# Tuning a minibinder against a Nocardia AMP-dependent synthetase/ligase

The target is an AMP-dependent synthetase/ligase domain-containing protein from Nocardia, and the sequence here may cover only one domain.

Target sequence: MERAVPEILSAVERHRLVDEWANGVELYDVPSVAMLIECGRRVPALRTAVRCGDHILTYAELYERLDGGVTGAAGPTLDDLARLLCDIAAAAEFGAVLAELGPAGTGLKPVAVAAAADDRRAVAADQRACSVDRAYGSPDVRLLATGWDTTDAAVELLAALADGATLVLATAAQRAEAAALAELIASTAPTHVVADAATLAGLAFLPSPALPSVRRWDVFGNDCPAALSELLRGLAPGSCAGFAYTTPQYAGVAARGPLDGSGRVRPIPGARLLVLDESLRLVPPGRSGRVYVGGSALALELDGHAEGFVDDPFAPGGRLVRTEVHGGWTADGWLLLDMIESAAAPAVSDQTGRSIPSDFAAGEGYAAA

The binder is a helical miniprotein of 65 residues.

Starting binder sequence: SLEERRRRVKKDILGVIDRVAKLYGVGPDDEEMKQTIFDQLEKNYEEFGDNPDLFDEAWDEYFNS

Here is the predicted structure of the unmutated complex.
Amino acid sequence: MERAVPEILSAVERHRLVDEWANGVELYDVPSVAMLIECGRRVPALRTAVRCGDHILTYAELYERLDGGVTGAAGPTLDDLARLLCDIAAAAEFGAVLAELGPAGTGLKPVAVAAAADDRRAVAADQRACSVDRAYGSPDVRLLATGWDTTDAAVELLAALADGATLVLATAAQRAEAAALAELIASTAPTHVVADAATLAGLAFLPSPALPSVRRWDVFGNDCPAALSELLRGLAPGSCAGFAYTTPQYAGVAARGPLDGSGRVRPIPGARLLVLDESLRLVPPGRSGRVYVGGSALALELDGHAEGFVDDPFAPGGRLVRTEVHGGWTADGWLLLDMIESAAAPAVSDQTGRSIPSDFAAGEGYAAA
Amino acid sequence: SLEERRRRVKKDILGVIDRVAKLYGVGPDDEEMKQTIFDQLEKNYEEFGDNPDLFDEAWDEYFNS
């Protein structure tokens, strides 16, 4: 067992690691998840809320199904949105007819839905800060080209509802084929695209990949080519792109950074990131340790399991989750996220960090991130 | 004209080669990576069928300047 250097941090160094760099900006007067869900009830009833393949749900239809499937006495929750997404995606992928489903839908559950407290204001603050167009009556289109059976997908739906936008879900076939994805982006004209790095890298191989509607790219996953941001700027001049770090036990994005291959991030508002050794002691800047995530969007459990959740040794009453990721703080307060590079690392990267898809869309290992 | 169409198609192919080479940092001396992206790009350009020689011409022009 490799042990980190014993803690020799001064009170100043400890304060920097625990109180300054670890925390995203404090949240102020941010609407609750319940309030954001209510915003969509004022959207014109016939506007498209969700599209997946040939299946289209208007705002009226979406809210009718949402209300019919409510599981809690306090009204719709993020978990209710996640179940609704699973029903819509299942209809598109497996041919079910949404109109013939009862209030319980397909009964399918998302694979990784964190149990939620309704007060996940960090989610709302992050999504609002990333919104490109806030004009009511000038609908934005947001495109999700990652898995739809997760809490993060439900957060994307929440953001769309709060802004009166349309959420487009890419089908599995559309995610797997760069040409199909590009056609979906071109035909639906999203301003905001969420995808993993390998999926977007596949667009480089297309003959005419201009996608000028896109103003923001949220990029997930490890093994990001360093020049991916240049590719995306070429596809959508004037767009911006960012690296987004997520973990299943935290609703939505936990940290963000530049899309430059470094893996450096800072916590989003309300999020907390620490680098700890196996004894839950602070790891000094310049050293690697296990990344732990806490903050206001941290789940109580994941799929009924609380494994990896610990009491925050530095904040009484706080909780953290142990992630699968290692990292270290730089001297200037960036968290460098190291990929776990054990002897069993996927064989999809060469030693220069370059990755080439075995087909157009994505390398198999990159889709798993 | 036919010559104008061929010139435009070749320019487009050069653009794709440049984009992929830059994305993966492939220089003229990186023969293994060049072969990898060649194989993938050649497969894609089978669908542009009328001009199979243009891909080879563009490839040689880009890397052998």

The site spans a short target helix carrying A201, A204 and F205, the following loop through L206 and P207, and a nearby helix with A227, L228 and L231. A loop around R354 borders this largely nonpolar surface, which the binder meets mainly with its first two helices.

All structures and binding effects here come from computer modelling, not experiment. Each variant is compared with the current lead, initially the starting design.

## 1. Q40F

The mutation Q40F, in the binder's helix 2, decreases predicted affinity. The glutamine rests against the target's F205, and a phenylalanine could in principle stack with that ring. This variant cannot be placed reliably on the target, however, so perhaps the larger, stiffer side chain does not fit. Q40 stays.

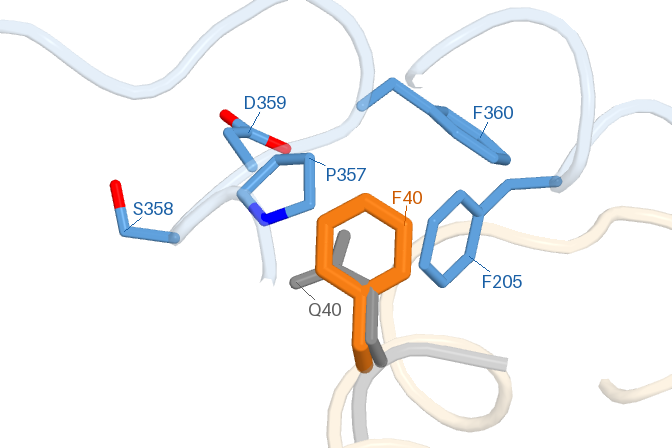
Q40F is overlaid on the earlier pose near target F205, D359 and F360, with the old side chain gray, the new one orange and target residues blue. These views use one predicted model apiece and draw its polar contacts as dashes; a bond that most other predictions lack is treated as absent in the text.

## 2. V16E

With V16E in helix 1, the modelled interaction gets much weaker. The valine lies against the target's F205 and P207, whereas the glutamate variant has no dependable binding pose. Burying a charge between these nonpolar rings would cost it water without supplying a partner, which probably explains the loss. The lead keeps V16.

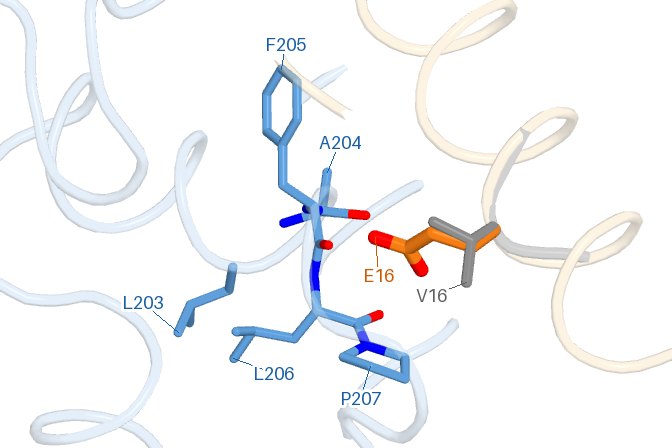
V16E is overlaid on the earlier pose beside target A204, F205, L206 and P207.

## 3. R19V

R19V, one turn along helix 1, greatly increases predicted affinity. The arginine hydrogen-bonds to the target backbone at A204 and L206 and touches A204, P209 and L231. Valine retains only the nonpolar contacts with A204 and L231.

The binder also shifts. Its M33 and I37 reach the target's F205, and its K43 forms a salt bridge with E177, while binder L23 leaves L231 and binder L41 draws away from F205. A compact side chain may allow a seating that is worth more than the lost hydrogen bonds. This variant becomes the current lead.

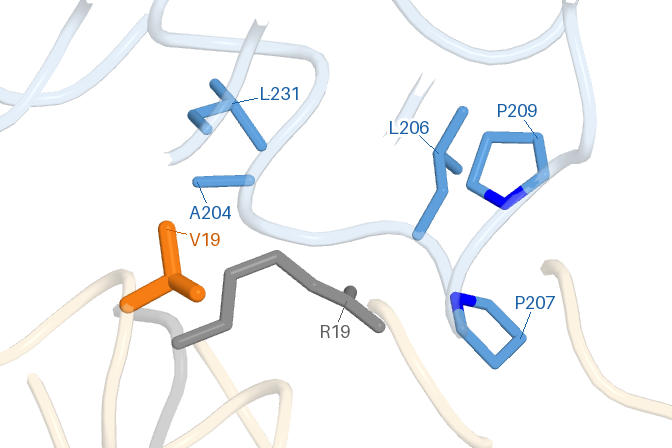
R19V is shown with target A204, L206, P209 and L231.

## 4. Q40F

Applied to the V19 lead, Q40F makes the modelled interaction much weaker. Glutamine still touches the target's F205 in this lead, and replacing it again leaves the binder's placement uncertain. The new seating apparently makes an aromatic ring no more welcome, and the mutation is dropped.

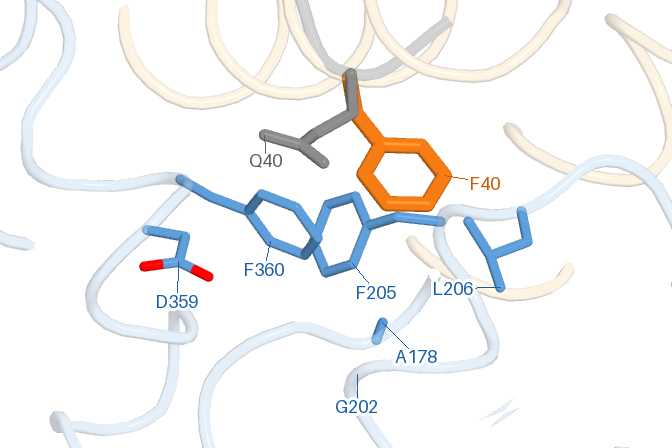
Q40F is overlaid on the earlier pose near target G202, F205 and L206.

## 5. I37T

Predicted affinity decreases sharply with I37T in helix 2. Isoleucine sits against the target's F205, but threonine only grazes it, and the pose moves. Threonine has the same branching near the backbone, yet is shorter and carries a hydroxyl, so it probably covers the ring poorly. I37 is retained.

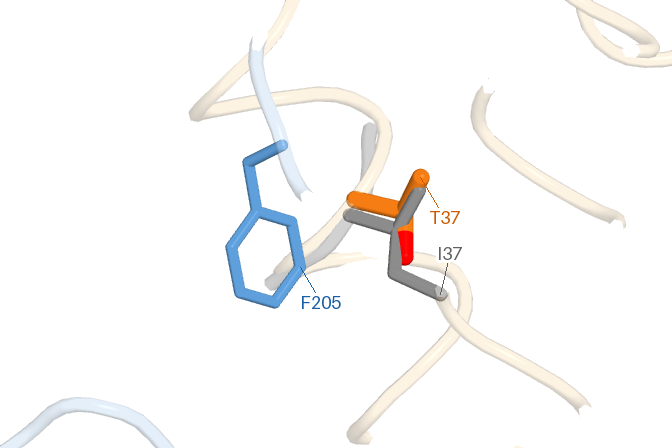
I37T is shown beside target F205.

## 6. L23I

The helix 1 mutation L23I increases predicted affinity. Leucine contacts the target's A201, A227 and L228, while isoleucine contacts A227 and L231. The binder shifts too, so that its D30 forms a salt bridge with the target's R354 and its M33 meets the same arginine.

These side chains are isomers, which suggests that shape matters here: moving the branch toward the backbone may improve the fit against L231. The current lead now carries V19 and I23.

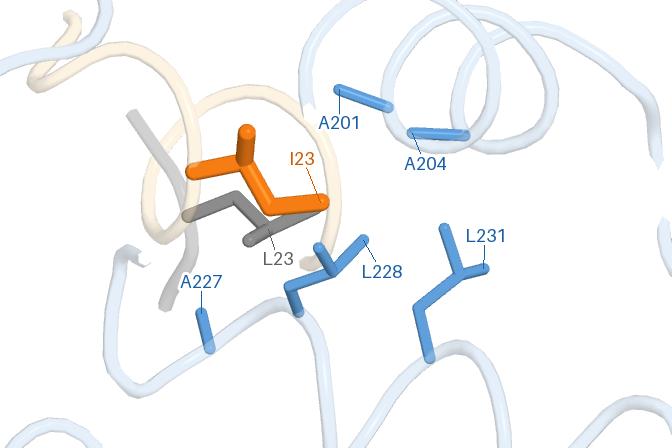
L23I is shown among target A201, A227, L228 and L231.

## 7. V19R

When V19R returns arginine to helix 1, the modelled interaction gets far weaker. The backbone hydrogen bonds to the target's A204 and L206 reappear, but position 19 loses L231. As the pose changes, binder V16 leaves P207 and binder M33 leaves both F205 and R354. New contacts from binder I23 to A201 and binder L41 to F205 evidently do not compensate.

Valine thus outperforms arginine with either leucine or isoleucine at position 23, and it stays. Hydrogen bonds need to be weighed against the packing they may disturb.

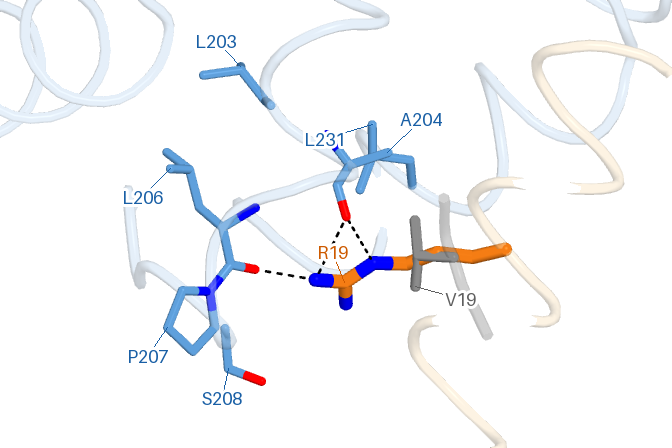
V19R is shown with target A204, L206, P207 and L231.

## 8. Q40F

In the lead carrying V19 and I23, Q40F causes a large decrease in predicted affinity. Once more, glutamine's contact with the target's F205 gives way to an unresolved pose. The same direction in three backgrounds suggests that this spot suits a slimmer or more polar side chain. Q40 remains.

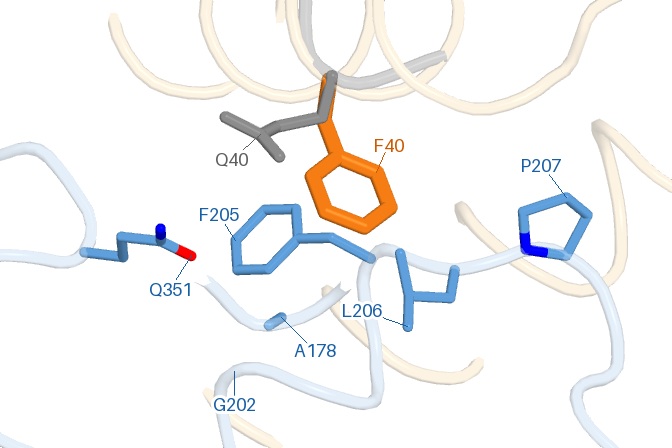
Q40F is overlaid on the earlier pose near target F205, L206 and Q351.

## 9. I23V

Shortening the helix 1 side chain with I23V weakens the modelled interaction. Valine keeps the target's A227 and gains A201 but loses L231, and binder Y24 adds a hydrogen bond to the backbone of A201. With V19 present, only isoleucine among the residues tried here reaches L231, which plausibly explains its advantage. The lead keeps I23.

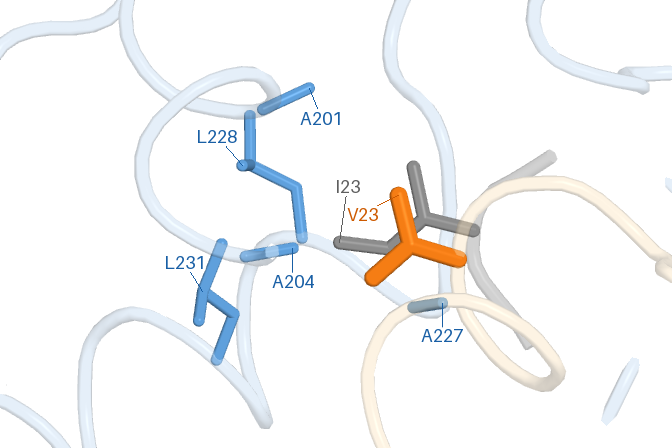
I23V is shown among target A201, A227 and L231.

## 10. L41Q

Predicted affinity decreases steeply with L41Q in helix 2. The leucine only brushes the target's F205 and P207, yet the glutamine variant has no trustworthy pose. Such light contact hardly explains the loss. Leucine may also support the binder's own helix packing, a job that a polar amide would do poorly. L41 stays.

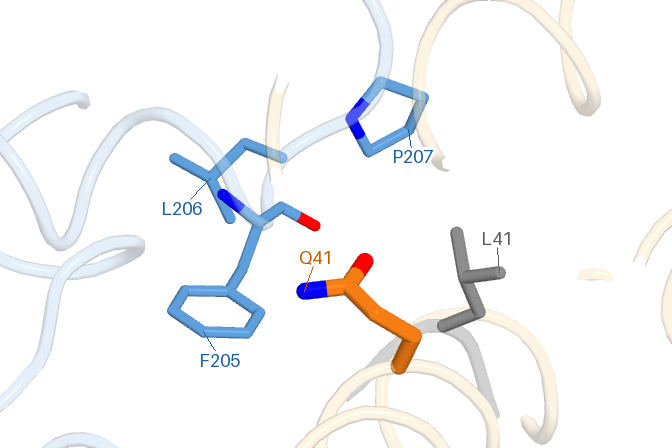
L41Q is overlaid on the earlier pose near target F205, L206 and P207.

## 11. E42K

E42K, a charge reversal in helix 2, leaves the modelled interaction much weaker. The glutamate has no persistent contact with the target, and the lysine variant cannot be positioned with confidence. Interface contacts do not explain this result, though charge interactions within the binder might contribute. The mutation is not kept.

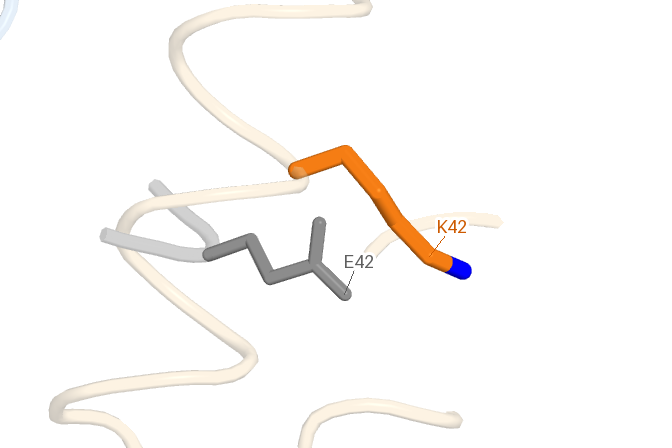
E42K is overlaid on the earlier pose, with no target residue close enough to draw.

## 12. V20A

With V20A in helix 1, predicted affinity decreases greatly. Valine nestles against the target's A204 and F205, and the alanine variant yields no reliable complex. Removing two methyl groups probably leaves a gap in the middle of the nonpolar interface. V20 is retained.

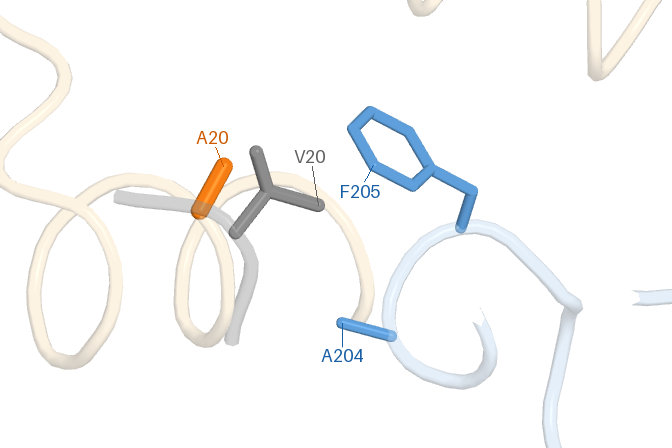
V20A is overlaid on the earlier pose beside target A204 and F205.

## 13. L41F

The modelled interaction gets weaker with L41F in helix 2. Where leucine skims the target's F205 and P207, phenylalanine makes firm contact with P207. Elsewhere, binder D30 loses its salt bridge to R354 and binder N44 loses contact with L206.

The ring may preserve the nonpolar character that glutamine lacks while being too bulky for the surrounding arrangement. Leucine remains in the lead.

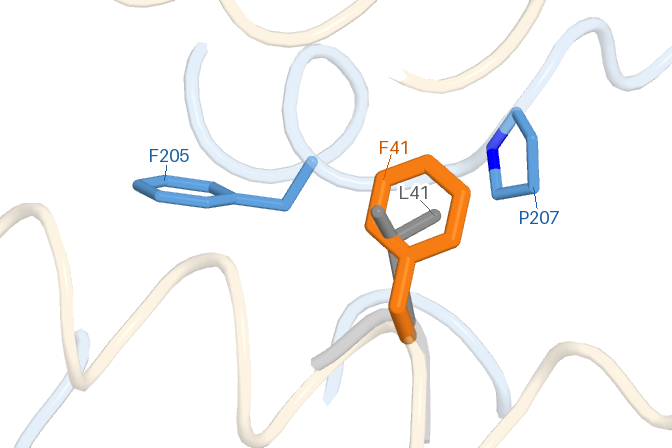
L41F is shown with target F205 and P207.

## 14. V20I

V20I in helix 1 brings a large decrease in predicted affinity. Isoleucine touches the same target residues as valine, A204 and F205, so the contacts alone offer no explanation. Together with V20A, the result suggests a space closely matched to valine's size. The lead is unchanged.

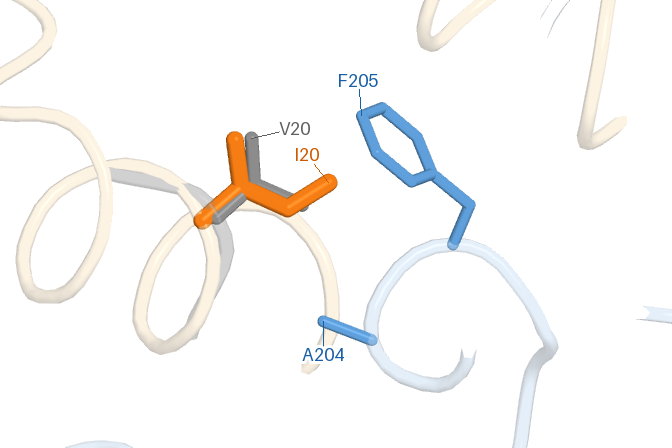
V20I is shown beside target A204 and F205, with the old binder overlaid on the new pose.

## The final design

The best design overall is variant 6, which carries R19V and L23I. Its predicted affinity is far higher than that of the starting design, and its interface is modelled with confidence.

Final binder sequence: SLEERRRRVKKDILGVIDVVAKIYGVGPDDEEMKQTIFDQLEKNYEEFGDNPDLFDEAWDEYFNS

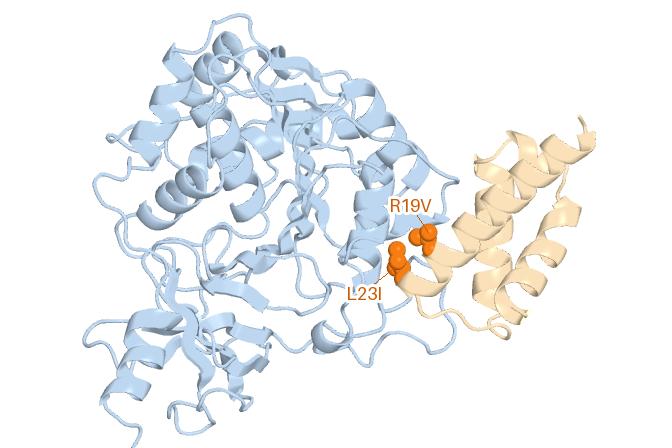
The final complex shows the target in pale blue, the binder in pale orange and the side chains that differ from the start as orange spheres.

## What this target wants from a binder

The predictions favor a close, largely nonpolar fit around the target's F205, which is surrounded by binder V16, V20, Y24, M33, T36, I37 and Q40. Among the side chains tried, they prefer valine at 16 and 20, isoleucine at 37 and glutamine at 40. Toward the target's L231, they favor compact branched residues: valine at 19 and isoleucine at 23.

At the rim, binder K22, D30 and K43 form modelled salt bridges with target E230, R354 and E177, respectively, while binder N44 and Y45 touch L206 and P207. None of these binder positions is mutated here, so their individual value is unknown.

The predictions argue against a negative charge at 16, arginine at 19, threonine at 37, phenylalanine at 40, and either shrinking or enlarging V20. They also favor keeping L41 and E42, even though these residues make little or no contact with the target.